# Side-chain swaps in a minibinder against PhnG

This site on PhnG, a phosphonate C-P lyase system protein from Phascolarctobacterium, poses a mixed chemical problem. A binder must pair with an exposed strand edge, cover a hydrophobic sheet face and accommodate charged residues around the rim. The starting 64-residue minibinder addressed it with one strand and one helix. All structures and outcomes here were computed rather than measured, and real binding may differ.

Target sequence: MEKKELFRIMADADGSMLRELAQPLAEKYGVSVVKAPAKTLAMIKLREPVKNSLFYLGEALVCDTVVELGGTKGTAVVLGDDFDKVSSMAVIDAAFNRQVSELDELKTVLQRLSMRQQREQELENGLYAKTMVDFQTMDQE

Starting binder: SDDDQIMEIIIYDEDGNKYIVDVFESDNGYSQIIEPEDGELDDDLEEIIELAVELIIIYVRKLQ

Each variant was made from, and compared with, the working design, meaning the best so far. Residues belong to the binder unless identified as the target's.

## 1. Ala52Leu/Val60Ile/Lys62Gln

In the helix, Ala52 touched target Val62, Val60 lay against target Leu46 and Leu57, and Lys62 grazed target Asp12. Predicted binding was essentially unchanged, and the starting design was kept. Leu52 found no new partner, while Ile60 retained only target Leu46, suggesting that the added bulk covered little extra surface.

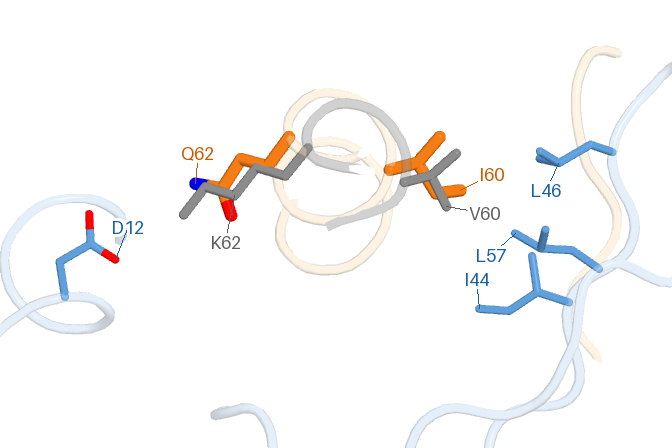
Val60Ile/Lys62Gln near target Asp12, Leu46 and Leu57, with old side chains gray, new ones orange and target residues blue. Dashes in these pictures mark polar contacts in a single prediction; the text follows the consensus of the predictions, so the two can differ.

## 2. Ile10Thr/Asp13Phe/Glu54Phe

In the strand, Ile10 paired its backbone with target Met43 and Asp13 brushed target Thr40; helix residue Glu54 hardly reached target Lys4. The modelled interface improved, making this the working design. Thr10 preserved the pairing, Phe13 rested on target Thr40, and Phe54 on target Lys4 and Arg8. The rings may have buried more surface, although no swap was tested alone.

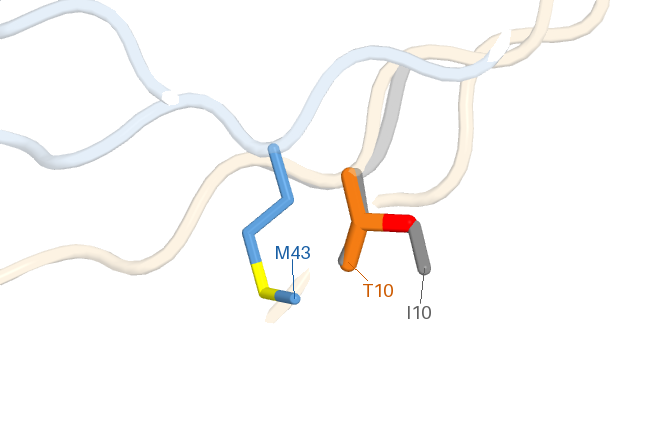
Ile10Thr beside target Met43.

## 3. Gln5Tyr/Ile9Lys/Phe54Ala

Loop residue Gln5 made a backbone hydrogen bond to target Arg47, strand residue Ile9 skimmed target Ala42 and Met43, and Phe54 covered target Lys4 and Arg8. Predicted binding was far weaker. No reliable placement emerged to explain this, though a lysine beside nonpolar surface may have been costly.

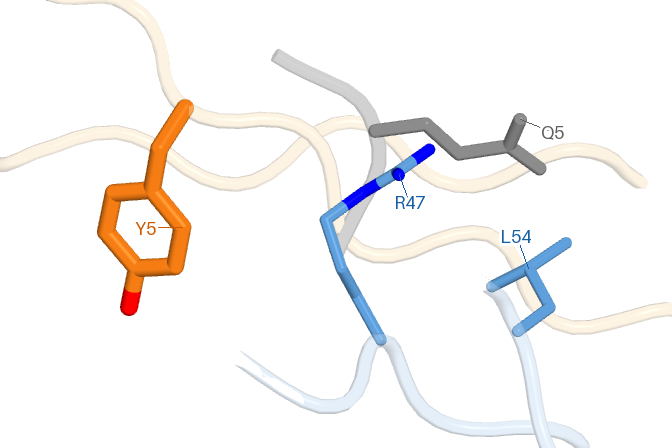
Gln5Tyr, overlaid on the earlier pose, near target Arg47 and Leu54.

## 4. Met7Tyr/Phe13Gln/Leu55Tyr

Strand residue Met7 sat against target Ile44 and Leu46, Phe13 against target Thr40, and helix residue Leu55 against target Val77, Val78 and Leu79. These swaps were expected to reduce affinity sharply. The binder could not be positioned with confidence, so crowding by the tyrosines remained a conjecture.

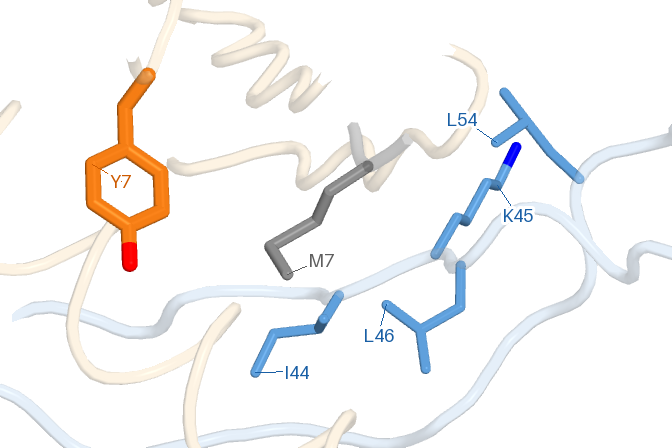
Met7Tyr, overlaid on the earlier pose, near target Ile44 and Leu46.

## 5. Asp3His/Ile9Tyr/Leu55Phe

Loop residue Asp3 lightly touched target Arg47 and Asn52, Ile9 bordered target Ala42 and Met43, and Leu55 covered target Val77 through Leu79. The modelled interface deteriorated greatly. Tyr9 reached target Ile44 and Phe55 added target Phe7 and Ala11. These gains did not explain the decline; the rings may have fitted poorly.

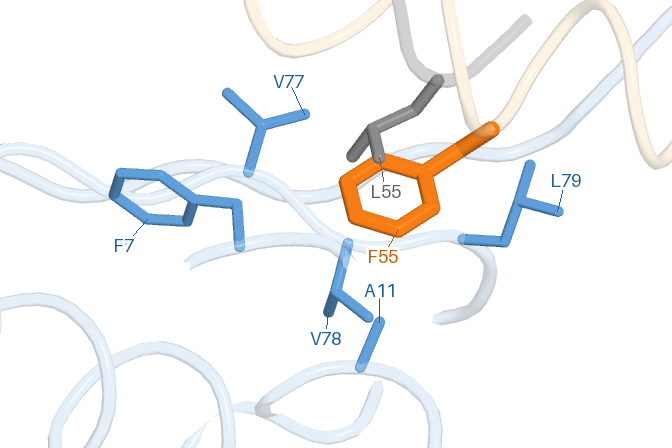
Leu55Phe among target Phe7, Ala11, Val77 and Leu79.

## 6. Ile6Gln/Ile48Val/Ala52Phe

Ile6 paired its backbone with target Arg47. In the helix, Ile48 contacted target Asp64, Thr75 and Val77, and Ala52 grazed target Val62 and Val77. Predicted binding was weaker. Gln6 kept the pairing and Phe52 spread across the sheet, but Val48 retained only target Asp64. The ring, the shorter valine or both may have unsettled the helix.

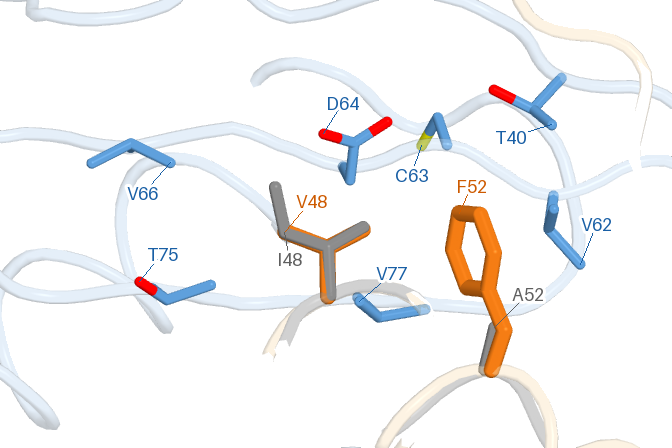
Ile48Val/Ala52Phe facing target Val62, Asp64, Thr75 and Val77.

## 7. Asp2Pro/Gln5Asp/Tyr12Ile

Asp2 had no steady partner, Gln5 hydrogen-bonded to target Arg47, and Tyr12 paired with target Leu41 while touching target Met43. The combination was predicted to improve binding and became the working design. Asp5 added a salt bridge to target Arg47, which Pro2 just reached, and Ile12 kept only the backbone pairing. The charge pair was a plausible but unisolated cause.

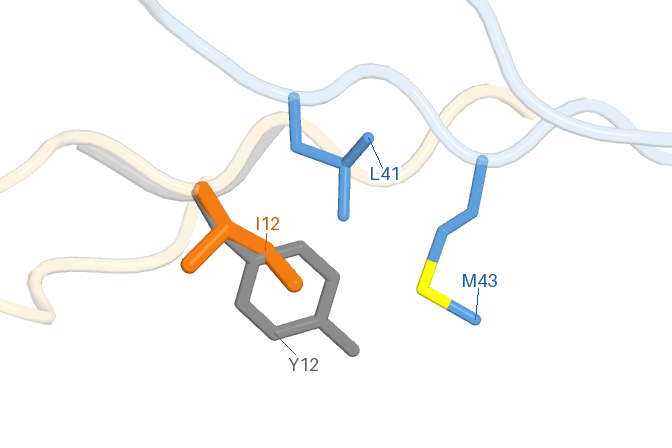
Tyr12Ile beside target Leu41 and Met43.

## 8. Met7Asp/Thr10Arg/Tyr59Val

Met7 covered target Ile44 and Leu46, Thr10 paired with target Met43, and helix residue Tyr59 leaned on target Leu79. Expected affinity fell steeply. Arg10 and Val59 kept those partners, but Asp7 left the hydrophobic patch for a salt bridge with target Lys45. Nearby backbone pairing slipped and Asp5 lost its salt bridge, suggesting that a charge at position 7 disturbed the strand.

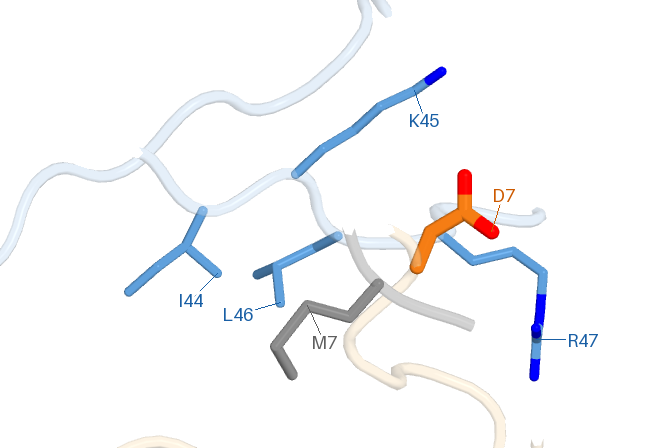
Met7Asp near target Ile44, Lys45, Leu46 and Arg47.

## 9. Thr10Leu/Glu47Tyr/Phe54Tyr

Thr10 paired with target Met43, and Phe54 lay on target Lys4 and Arg8. Helix residue Glu47 formed a salt bridge with target Lys3, touched target Thr75 and sat near like-charged target Asp93. Predicted binding stayed level, and the swaps were not kept. Leu10 added side-chain contact with target Met43, and Tyr54 hydrogen-bonded to the backbone of target Lys4. Tyr47 removed both an attraction and a repulsion, which may have cancelled.

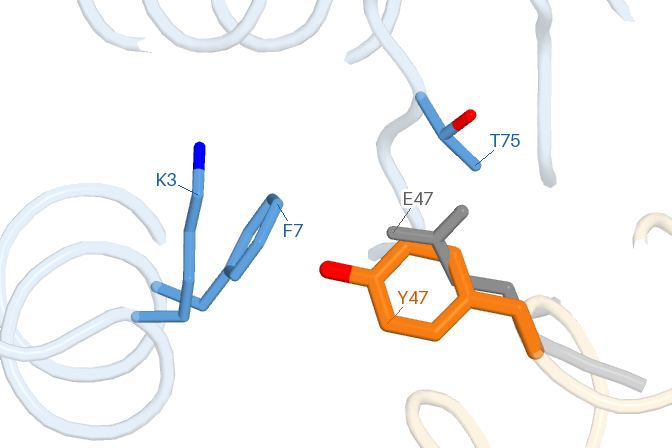
Glu47Tyr near target Lys3, Phe7 and Thr75.

## 10. Ile9Phe/Phe13Tyr/Phe54Asp

Ile9 skirted target Ala42 and Met43, Phe13 touched target Thr40, and Phe54 met target Lys4 and Arg8. This set was predicted to impair binding. Tyr13 hydrogen-bonded to target Asp64 and Asp54 formed a salt bridge with target Lys4. However, Phe9 reached target Ile44 as Met7 lost it, so disturbed packing may have outweighed the polar gains.

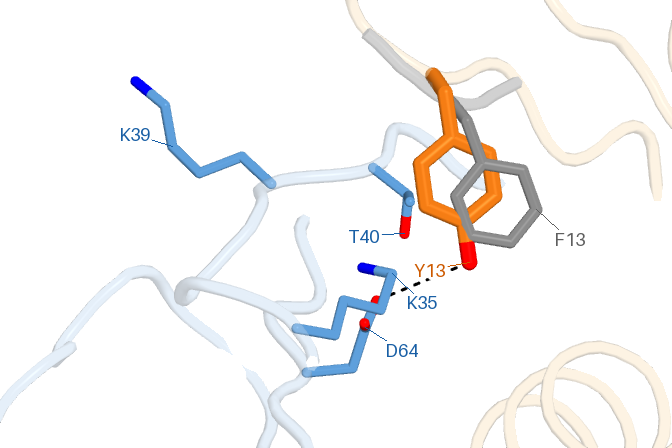
Phe13Tyr near target Thr40 and Asp64.

## 11. Glu8Asp/Ile56Tyr/Val60Leu

Strand residue Glu8 held target Lys45 by backbone pairing and a salt bridge. Helix residues Ile56 and Val60 shared target Ile44, with Val60 also on target Leu46 and Leu57. The modelled interface deteriorated markedly. The binder shifted, Asp8 lacked the salt bridge, and Leu60 retained only target Leu57. The shorter acid or the bulk of Tyr56 could have been responsible.

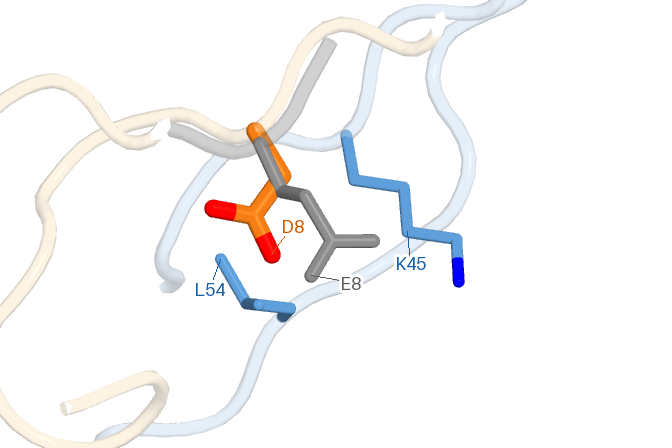
Glu8Asp beside target Lys45 and Leu54.

## 12. Ile12Val/Glu14Asp/Glu47Asp

Ile12 paired with target Leu41, loop residue Glu14 brushed target Ala38 and Lys39, and Glu47 engaged target Lys3 and Thr75. Expected affinity hardly moved, so the working design stood. Val12 kept the pairing, while Asp47 lost steady contact, again suggesting that the salt bridge there was dispensable.

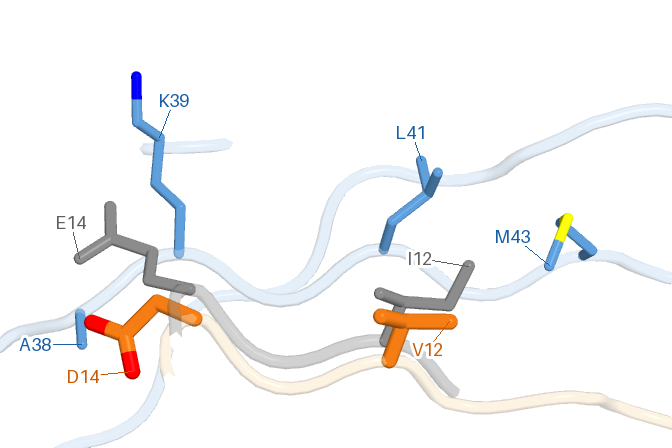
Ile12Val/Glu14Asp along target Ala38, Lys39 and Leu41.

## 13. Asp3Glu/Asp44Asn/Val60Leu

Asp3 made a backbone hydrogen bond to target Arg47, helix residue Asp44 formed a salt bridge with target Lys73, and Val60 touched target Ile44, Leu46 and Leu57. Predicted binding was similar, and nothing was carried forward. Glu3 kept its bond, Asn44 lost the bridge, and Leu60 moved to target Phe135. This tolerance pointed toward the other two swaps as the problem in variant 11.

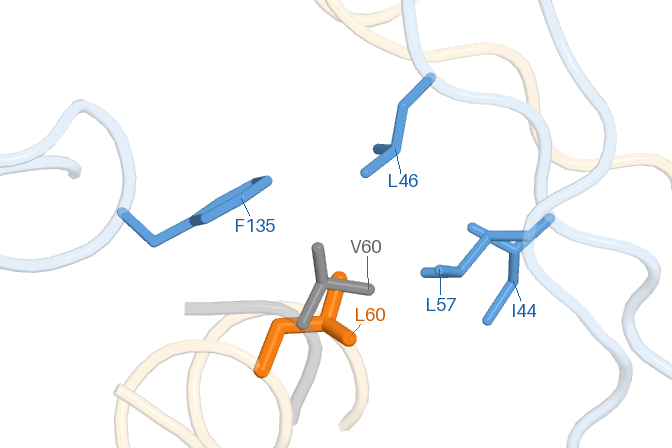
Val60Leu with target Ile44, Leu46, Leu57 and Phe135.

## 14. Ile9Gln/Glu14Tyr/Asp44Glu

Ile9 lay lightly against target Ala42 and Met43, Glu14 grazed target Ala38 and Lys39, and Asp44 bridged to target Lys73. Binding was predicted to be much weaker. Glu44 kept the bridge and Tyr14 hydrogen-bonded to target Lys35 and Asp64, but the strand slid by one residue, pairing Gln9 with target Lys45. Losing a nonpolar side chain at position 9, or the pull of Tyr14, may have driven the shift.

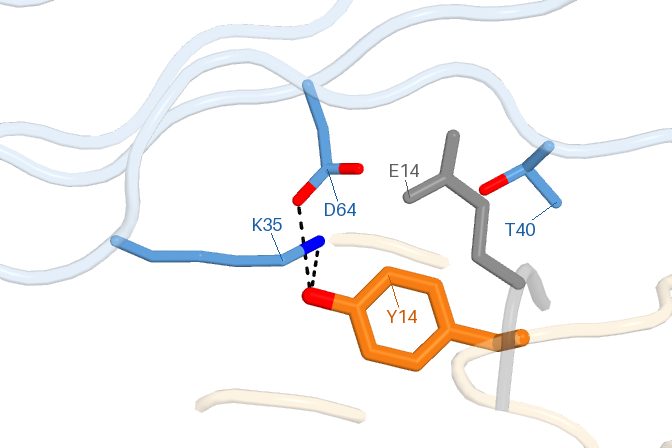
Glu14Tyr near target Lys35, Thr40 and Asp64, with the old binder overlaid on the new pose.

## 15. Ile9Val/Ile58Asp/Val60Ile

Ile9 bordered target Ala42 and Met43, helix residue Ile58 just reached target Arg8, and Val60 covered target Ile44, Leu46 and Leu57. The modelled interface held steady, leaving the working design in place. Val9 settled on target Ala42, Asp58 on target Arg8, and Ile60 on target Leu57 alone. Valine probably preserved the compact, nonpolar character of position 9.

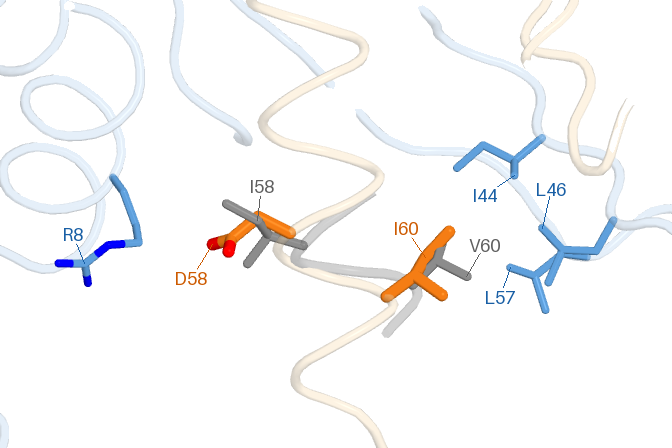
Ile58Asp/Val60Ile near target Arg8, Ile44, Leu46 and Leu57.

## 16. Asp5Tyr/Thr10Tyr/Ile56Met

Asp5 formed a salt bridge with target Arg47, Thr10 paired with target Met43, and Ile56 touched target Ile44. These swaps were expected to reduce affinity. Both tyrosines gained side-chain contacts, but the bridge disappeared. Met56 spread over target Ala42, Ile44 and Ala60 while Met7 lost target Ile44. Either loss might have outweighed the added packing.

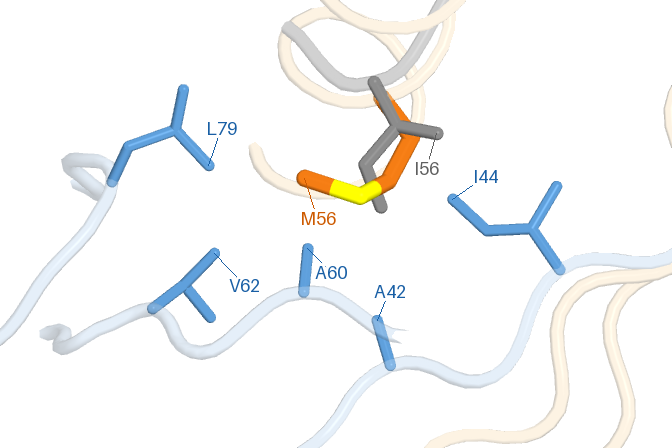
Ile56Met among target Ala42, Ile44 and Ala60.

## 17. Asp3Trp/Ile6Leu/Glu47His

Asp3 and Ile6 made backbone hydrogen bonds to target Arg47, and Glu47 contacted target Lys3 and Thr75. Little changed in predicted binding, and the variant was set aside. Trp3 had no steady partner and His47 kept only target Thr75. Leu6 maintained the backbone pairing, which presumably depended little on side-chain shape.

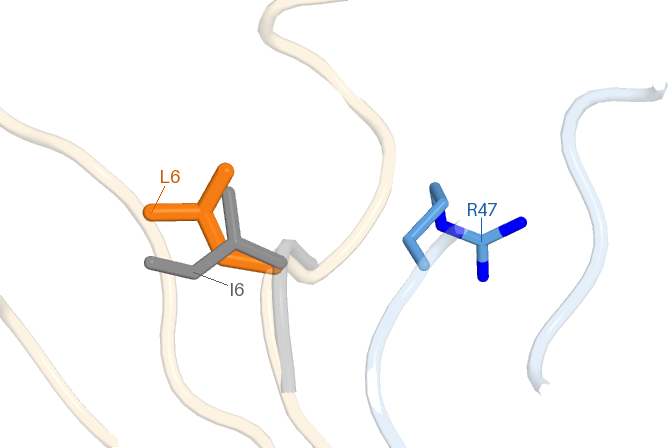
Ile6Leu beside target Arg47.

## 18. Met7Glu/Asp44Asn/Val60Phe

Met7 and Val60 shared target Ile44 and Leu46, while Asp44 bridged to target Lys73. The swaps were predicted to impair binding severely, and no dependable pose was found. Since Asp44Asn had been tolerated in variant 13, the likelier cause was charge or bulk on the hydrophobic patch.

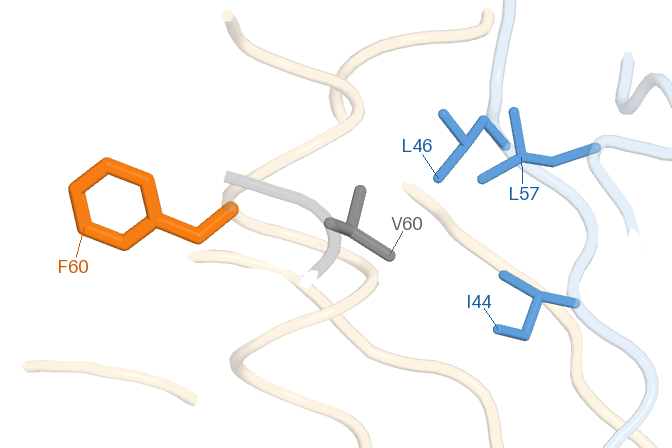
Val60Phe, overlaid on the earlier pose, near target Ile44, Leu46 and Leu57.

## 19. Asp5Gln/Phe54Ala/Leu55Val

Asp5 bridged to target Arg47, Phe54 rested on target Lys4 and Arg8, and Leu55 covered target Val77 through Leu79. Expected affinity was about the same, and the working design was retained. Gln5 lost the bridge, Ala54 had no steady partner, and Val55 still reached target Val77 and Leu79. Neither bridge nor ring therefore appeared essential, leaving the causes of the gains in variants 2 and 7 uncertain.

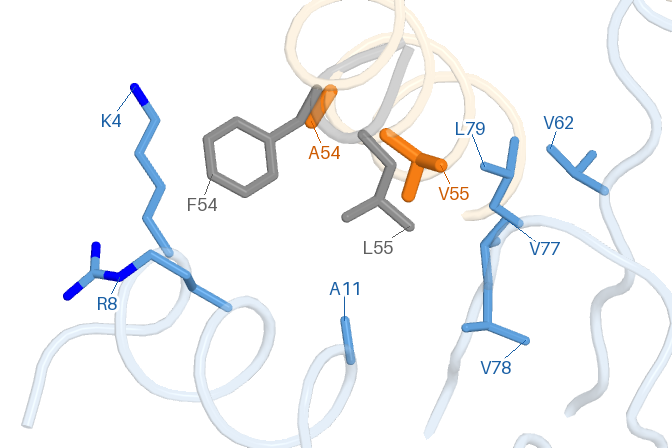
Phe54Ala/Leu55Val near target Lys4, Arg8, Val77 and Leu79.

## The final design and what the predictions favor

The best design was variant 7, which carried Asp2Pro/Gln5Asp/Ile10Thr/Tyr12Ile/Asp13Phe/Glu54Phe. Its interface was modelled with confidence, and its predicted binding was far stronger than the starting binder's.

Final binder: SPDDDIMEITIIFEDGNKYIVDVFESDNGYSQIIEPEDGELDDDLEEIIELAVFLIIIYVRKLQ

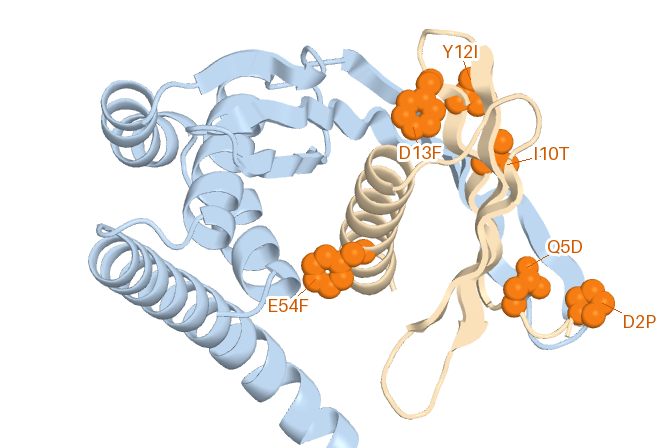
The final complex, with the target pale blue, the binder pale orange and side chains that differ from the start as orange spheres.

The predictions favor a strand whose positions 6, 8, 10 and 12 pair through the backbone with target Arg47, Lys45, Met43 and Leu41. Side chains at 6, 10 and 12 can vary somewhat, whereas Glu8 may need its length to reach target Lys45. Because swaps always came in groups, these and the following preferences are inferences.

Across the sheet face, the predictions favor moderately sized nonpolar residues: Met7, Ile56 and Val60 around target Ile44, isoleucine or valine at 9, and Ile48, Leu51 and leucine or valine at 55 over target Val77. At the rim, Asp5, Phe13 and Phe54 accompanied predicted gains, although the ring at 54 and the salt bridges at 5, 44 and 47 each appeared dispensable.

The predictions disfavor charged or aromatic residues at 7, polar or aromatic residues at 9, and rings at 52, 55, 56 and 60. Extra contacts did not compensate when the modelled strand slipped out of register or Met7 lost its hold on target Ile44.